Scientist: The target is a polysaccharide deacetylase from Acidobacteriaceae: MRCWAVVLLGFICLGAASGQQMAITFDDLPAHGSLPPHETRLQVAESILKTLEAEKMPPVYGFINAVGVSSTPKEEVVLKAWRAAGQPLGNHTWSHPSLEAVSAGAFEQEIAKNEPMLKKYMDGQDWHWFRYPFLYEGETLEKRRAVRGWLAGHGYRIAEVNMDFGDYLWNDPYARCSAKGDKAAITRLHDSYLATADEYVGVFRKASAMVYGRDVKYILLMHIGAFDARMLPELLALYRARGFSFISLEEAEKDPAYADDPDIGVRGGGAQVELMMAKKKLRFPANHKPDKELEKMCR

The starting minibinder is: MTKKERELFDDVQKLQAEFDDELYNLRENGADKKSLKKALEKYKKKLKEIFKKNGVDDKGEFNYYYWELKEAVNEQVYQMQ

A model of the two together, with the target as the first chain:
Amino acid sequence: MRCWAVVLLGFICLGAASGQQMAITFDDLPAHGSLPPHETRLQVAESILKTLEAEKMPPVYGFINAVGVSSTPKEEVVLKAWRAAGQPLGNHTWSHPSLEAVSAGAFEQEIAKNEPMLKKYMDGQDWHWFRYPFLYEGETLEKRRAVRGWLAGHGYRIAEVNMDFGDYLWNDPYARCSAKGDKAAITRLHDSYLATADEYVGVFRKASAMVYGRDVKYILLMHIGAFDARMLPELLALYRARGFSFISLEEAEKDPAYADDPDIGVRGGGAQVELMMAKKKLRFPANHKPDKELEKMCR
Amino acid sequence: MTKKERELFDDVQKLQAEFDDELYNLRENGADKKSLKKALEKYKKKLKEIFKKNGVDDKGEFNYYYWELKEAVNEQVYQMQ
Repeated sequence: MRCWAVVLLGFICLGAASGQQMAITFDDLPAHGSLPPHETRLQVAESILKTLEAEKMPPVYGFINAVGVSSTPKEEVVLKAWRAAGQPLGNHTWSHPSLEAVSAGAFEQEIAKNEPMLKKYMDGQDWHWFRYPFLYEGETLEKRRAVRGWLAGHGYRIAEVNMDFGDYLWNDPYARCSAKGDKAAITRLHDSYLATADEYVGVFRKASAMVYGRDVKYILLMHIGAFDARMLPELLALYRARGFSFISLEEAEKDPAYADDPDIGVRGGGAQVELMMAKKKLRFPANHKPDKELEKMCR
Repeated sequence: MTKKERELFDDVQKLQAEFDDELYNLRENGADKKSLKKALEKYKKKLKEIFKKNGVDDKGEFNYYYWELKEAVNEQVYQMQ
């Protein structure tokens, strides 16, 4: 945007400050990770939902595993709370199996088995968004194509990921450090969480530029964990400070990048751009997660 | 929560913390998937004992907490990659 603001009284340069866009998503409803002493799954969910309301977030998908909820009504309250707050639900398989550990057919049965719970809580609203457990899309091309074909044939779209700093890594250390009352360790968790989230903004923007020559509409992977709930207000503030505005999953998935299928079988998972880079034989940007340090904390 | 429900929840959280430590130690010592499955079976039995101790005969609630133990194993396998 040029210096036309003098002529136009608002200097359209303000419109040029429109930055990158991001959808927020949560996996593993109703439960992810260890809990601090005396904290419940419902309290974690309510904390996240309170932040989403206070920040006036667009709709945020929660991807569910119904195996636990189907077994006991107590954890169903998490799904009830999510829906009472107006937040949508999507499919994360019934029991969260790794696609690398089961056949495509067994995995498809896991997706189908999860549908009654989605139908119950979405009550006529569309729930046909799917998130792969672990982001594992199949270690062979045949398995990948089989599951994608099944999803398409059953009206699903895949909820891809293009922002992932490994938020789940902090939840267990947070529970351990909380149980020990180690406030200094919790401060280190807080600082490393935000520092890693910030590093991965750069990582994914570089990856997006390398593959697409632009910022895609980003999709953040989070989990319904106790430390995620604690950190969400500061995480959203960080993203705003980095020039992000927030959009729905549906809006993010309109980006043409998400029509691209890398169409490769790889062991392990990855963000959509990461898989595109693997297909194109591009090296994913240098990055660091403090996973080994986090694993040792408060043991 | 009722007192009975709170006591069960607290006992299960303690078991989960013990399991997390056992999985960590197994991984640090080069454990394979067989060792993780063996630990899972050990802790399934401990979970049964906790339900008996607390006088809880609810298959759904048991299956929910057992699923959480299985997810802890899945997270360890994911982190090993």

Colleague: All structures and outcomes here are computational predictions, judged at the interface, rather than measurements.

Scientist: In which direction does Asp20→Thr + Gly60→Tyr in the binder push binding?

Colleague: Sharply downward, the prediction says. Asp20 in helix 1 forms salt bridges with target Arg176 and Arg299, while Gly60 in helix 3 grazes target Ser71 and Thr72. The variant cannot be placed reliably, so lost charge pairing and crowding by tyrosine are only possible causes.

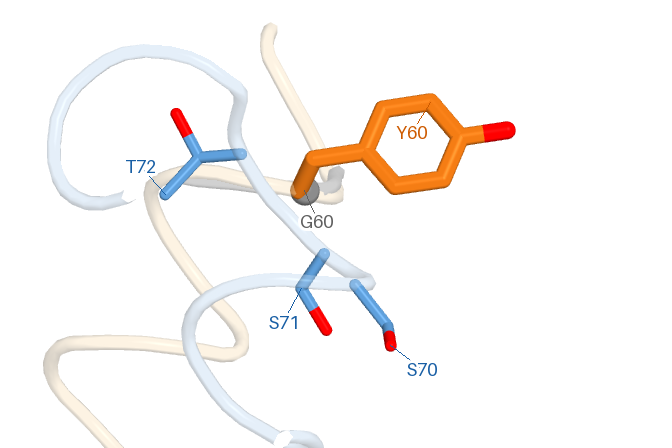
Gly60→Tyr overlaid on the earlier pose, with the old residue gray, the new one orange, and target Ser70, Ser71 and Thr72 blue. Only one of the repeated predictions is pictured each time, with dashes for its possible hydrogen bonds; the discussion ignores those that don't recur across predictions.

Scientist: How does Glu71→Gln fare against the incumbent, still our starting design?

Colleague: It is predicted to fare better, and becomes the incumbent. This helix 3 position stays against target His96 but loses its hydrogen bond to it. Perhaps a neutral amide costs less to bury than a carboxylate; the contacts alone don't explain the gain.

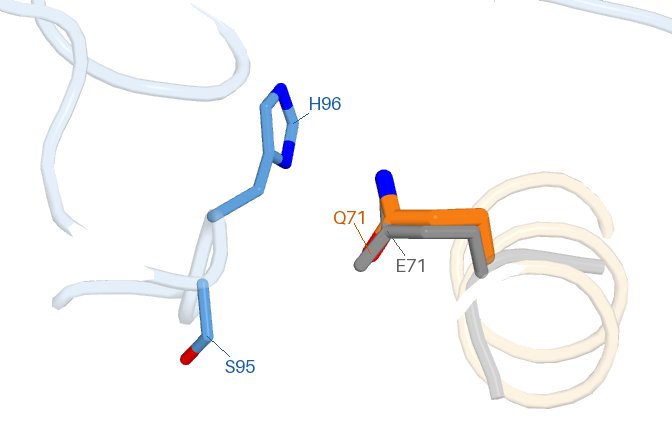
Glu71→Gln beside target Ser95 and His96.

Scientist: Does Tyr24→Asn + Gln79→Glu hold the target more tightly?

Colleague: Seemingly not; its modelled grip loosens greatly. Tyr24 in helix 1 lies against target Glu295, Lys296 and Arg299, and Gln79 in helix 3 brushes target Tyr168, Leu169 and Glu295. No dependable arrangement emerges, but asparagine may sacrifice packing, and glutamate may repel Glu295.

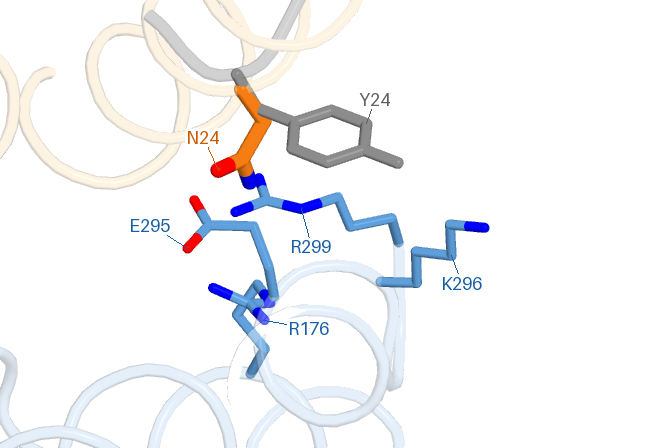
Tyr24→Asn overlaid on the earlier pose, with target Glu295, Lys296 and Arg299.

Scientist: Does Gln13→Val + Gln79→Arg weaken binding?

Colleague: No, it strengthens predicted binding, and both substitutions carry forward. Arg79 turns a glancing contact into packing and a salt bridge with target Glu295. Val13 in helix 1 gives up a hydrogen bond to the backbone of target Leu35, and binder Glu5 loses its bridge to target Lys74. The new charge pair plausibly outweighs those losses, though neither substitution is tested alone.

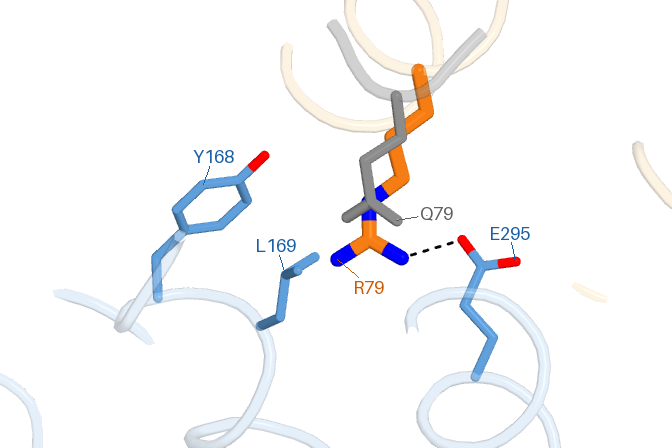
Gln79→Arg with target Tyr168, Leu169 and Glu295.

Scientist: Is Tyr24→Phe + Glu68→Asp tolerated without loss of affinity?

Colleague: No, computed affinity falls. Phe24 keeps tyrosine's packing partners, but Asp68 in helix 3 loses glutamate's salt bridge with target Arg41. The shorter acid probably lacks the reach, although the missing tyrosine hydroxyl could also matter.

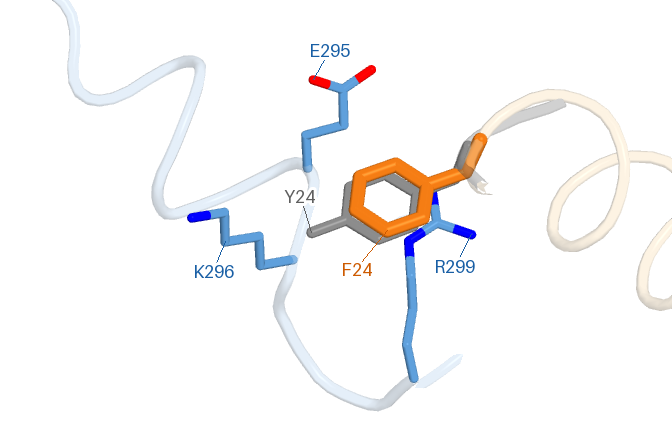
Tyr24→Phe with target Glu295, Lys296 and Arg299.

Scientist: What consequence does Phe19→Leu + Gln81→Lys have for binding?

Colleague: Predicted binding becomes stronger, making this the incumbent. In the binder's terminal loop, position 81 trades a hydrogen bond to target Tyr136 for a salt bridge with target Glu100. Binder Trp67 gains packing against target Pro30, while binder Arg79 keeps only its bridge to Glu295. Position 19 in helix 1 has no lasting target contact either way, so lysine seems the likelier contributor, though leucine could act indirectly.

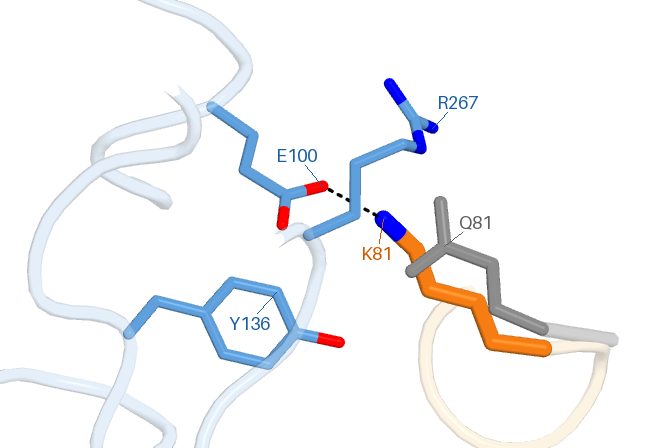
Gln81→Lys with target Glu100, Tyr136 and Arg267.

Scientist: Which way does Lys81→Arg move binding?

Colleague: Hardly anywhere in the prediction, so Lys81 stays. Arginine gives up the bridge to target Glu100 but rests against target Tyr136 and hydrogen-bonds to it, while binder Gln71 picks up packing with target His96. These exchanges apparently balance.

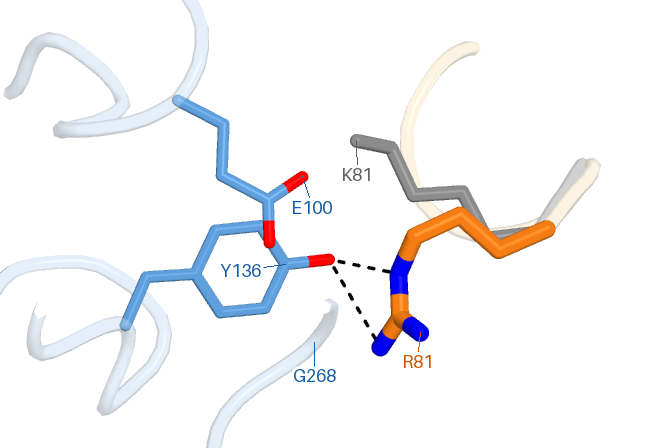
Lys81→Arg with target Glu100, Tyr136 and Gly268.

Scientist: Briefly, how does Asp20→Ser + Tyr24→Ala compare with the incumbent?

Colleague: It is expected to fare far worse. Ser20 replaces a like-charge encounter with target Asp172 with a hydrogen bond, but forfeits the bridges to target Arg176 and Arg299. Ala24 no longer reaches target Lys296. Binder Asn25 and Glu28 now engage Arg299, seemingly too little to replace the missing charge and ring.

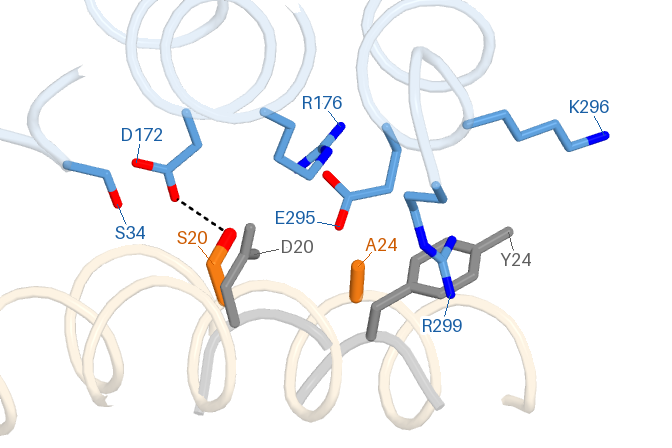
Asp20→Ser + Tyr24→Ala with target Asp172, Arg176, Glu295, Lys296 and Arg299.

Scientist: Does Arg79→Ala + Lys81→Asn grip more tightly?

Colleague: Apparently not; its predicted hold loosens. Ala79 loses the salt bridge to target Glu295, and Asn81 only skims target Glu100. Other contacts shift too, but the result suggests that this end of the binder benefits from long, positive side chains facing those acids.

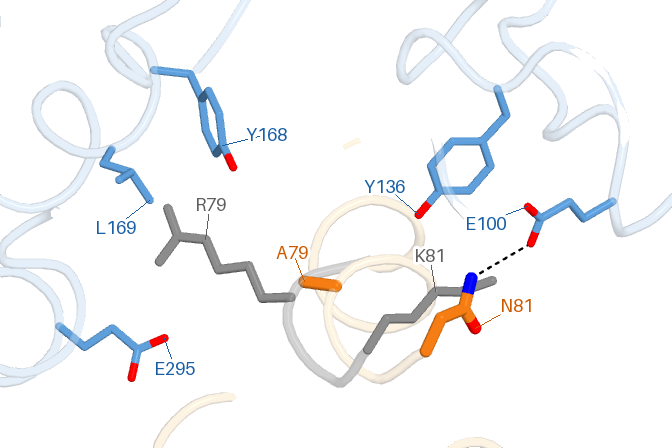
Arg79→Ala + Lys81→Asn with target Glu100, Tyr136, Tyr168 and Glu295.

Scientist: Does Asp20→Trp + Glu68→Asp weaken binding?

Colleague: Yes, severely, as modelled. The incumbent's acids pair with target Arg176 and Arg299 from position 20, and with target Arg41 from position 68. The variant's placement is uncertain, but a bulky neutral ring and a shortened acid could disrupt both sites.

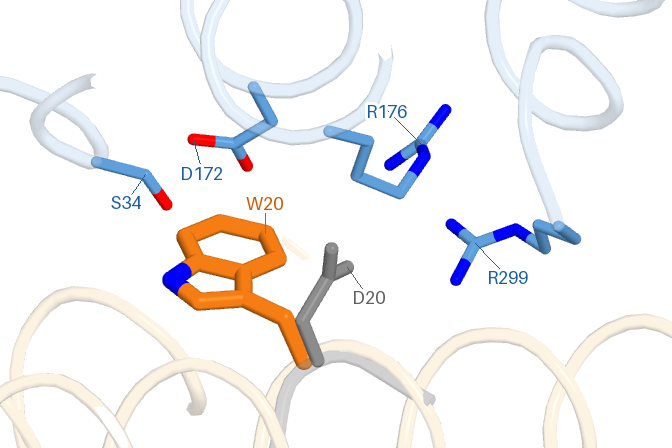
Asp20→Trp overlaid on the earlier pose, with target Asp172, Arg176 and Arg299.

Scientist: Can the binder take Asp20→Tyr + Tyr78→Gly without losing affinity?

Colleague: No, predicted affinity drops steeply, and no trustworthy complex emerges. Tyr78 in helix 3 normally rests on target Phe134 and Tyr136. Glycine removes that ring and may destabilize the helix, while tyrosine at 20 offers the target's arginines no negative charge.

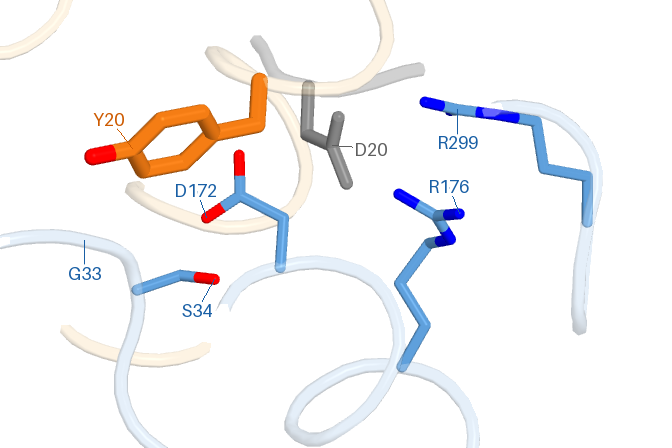
Asp20→Tyr with target Asp172, Arg176 and Arg299.

Scientist: What does Tyr78→Lys + Arg79→Lys do to binding?

Colleague: Computed binding becomes much weaker. Yet Lys78 still meets target Phe134 and Tyr136, and Lys79 still bridges to target Glu295. Binder Glu75 loses both its packing against target Tyr168 and its unfavorable closeness to target Asp172. The contacts hardly explain so large a drop; burying a charge against aromatic rings may be costly.

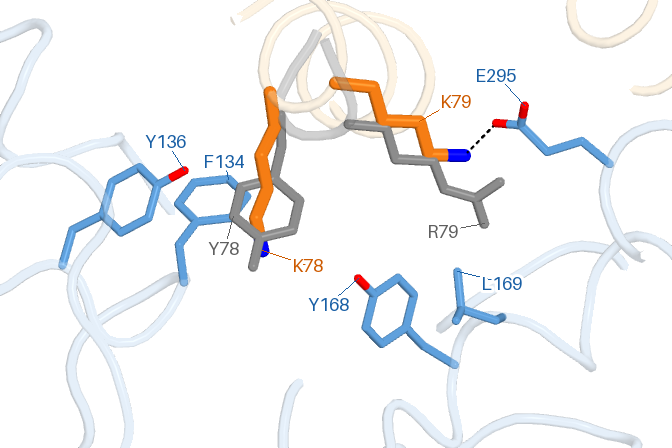
Tyr78→Lys + Arg79→Lys with target Phe134, Tyr136, Tyr168 and Glu295.

Scientist: In which direction does Gly60→Ser + Tyr78→Leu push binding?

Colleague: Downward, by prediction. Ser60 settles against target Ser71, and Leu78 keeps tyrosine's aromatic partners. Binder Trp67 shifts from target Pro30 and Gly68 to Ser95. Leucine may match flat rings less well, or serine may nudge the helix; this design cannot separate the two.

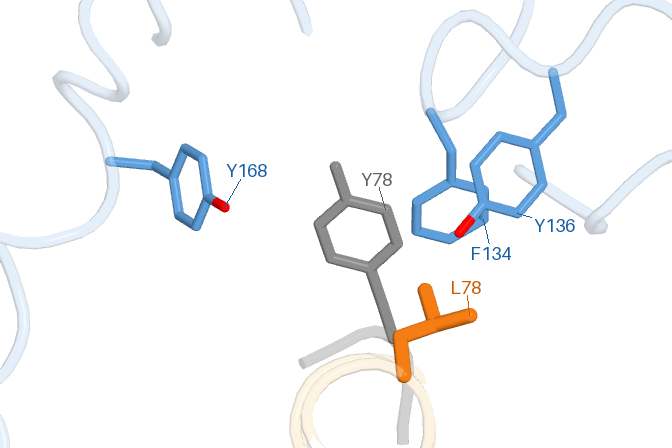
Tyr78→Leu with target Phe134, Tyr136 and Tyr168.

Scientist: How does Phe9→Ser + Trp67→Tyr fare beside the incumbent?

Colleague: Worse, as modelled. Position 9 in helix 1 loses its contact with target Leu35. In helix 3, Tyr67 keeps target Val67 and Gly68 but loses Pro30 and Ala31. Both substitutions shrink nonpolar contact, so either could be responsible.

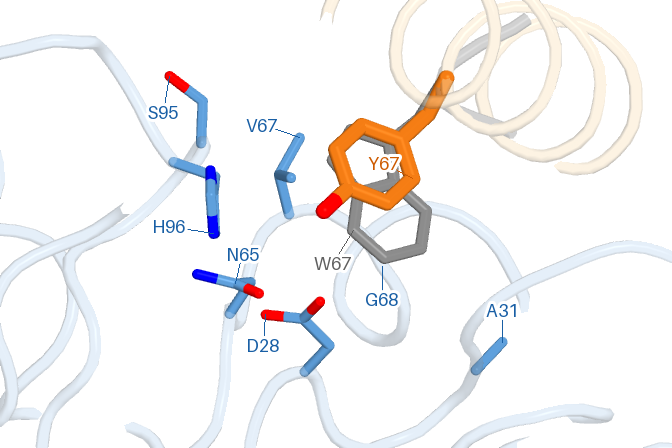
Trp67→Tyr with target Ala31, Asn65, Val67 and Gly68.

Scientist: Does Tyr64→Arg + Tyr78→Phe hold on more tightly?

Colleague: Seemingly not; its predicted grip is similar, and the incumbent stays. Arg64 in helix 3 preserves packing with target Gly68 and Glu75 and adds a salt bridge to the latter, but approaches the target's positive Arg41. Phe78 keeps target Phe134 and Tyr136 and adds Tyr168. Attraction and repulsion may cancel at 64, while a plain ring may suffice at 78.

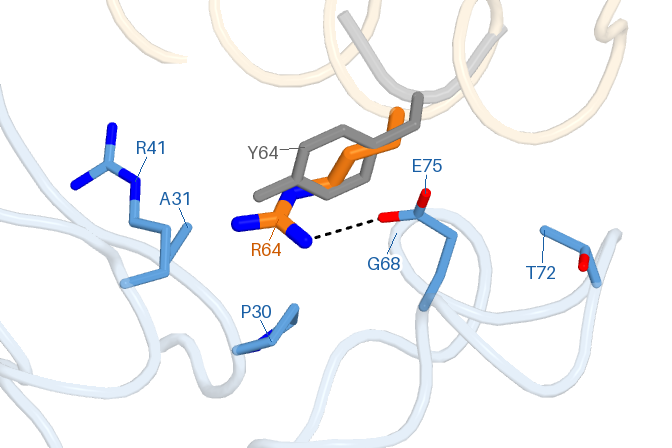
Tyr64→Arg with target Arg41, Gly68 and Glu75.

Scientist: Which design is best overall?

Colleague: The one carrying Gln13→Val + Phe19→Leu + Glu71→Gln + Gln79→Arg + Gln81→Lys. It is predicted to bind far better than the start, with a confidently modelled interface: MTKKERELFDDVVKLQAELDDELYNLRENGADKKSLKKALEKYKKKLKEIFKKNGVDDKGEFNYYYWELKQAVNEQVYRMK

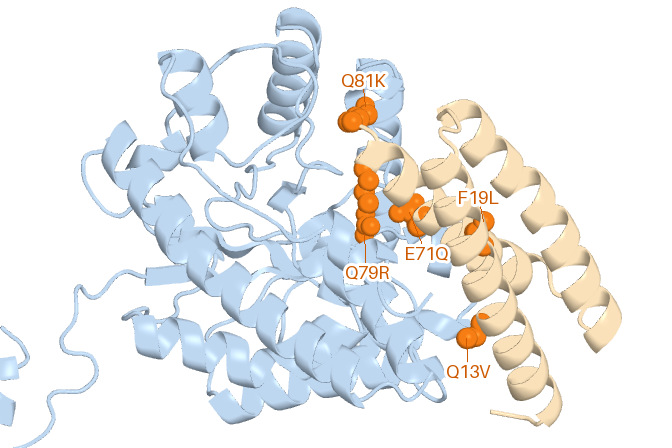
The final complex, with the target pale blue, the binder pale orange, and side chains that differ from the start as orange spheres.

Scientist: What does this target want from a binder?

Colleague: The predictions favor complementary charges: binder Asp20 facing target Arg176 and Arg299, binder Glu68 reaching target Arg41, and binder Arg79 and Lys81 meeting target Glu295 and Glu100. Arginine does about as well at 81, and neutral glutamine beats glutamate at 71.

They also favor aromatic packing: binder Phe9 on target Leu35, binder Tyr24 along target Glu295, Lys296 and Arg299, binder Trp67 across target Pro30, Ala31, Val67 and Gly68, and tyrosine or phenylalanine at 78 against target Phe134 and Tyr136.

They disfavor designs that remove those charges, shorten Glu68, enlarge Gly60, or swap those rings for smaller or charged side chains. Most of that evidence comes from paired substitutions, so each position's share remains an inference.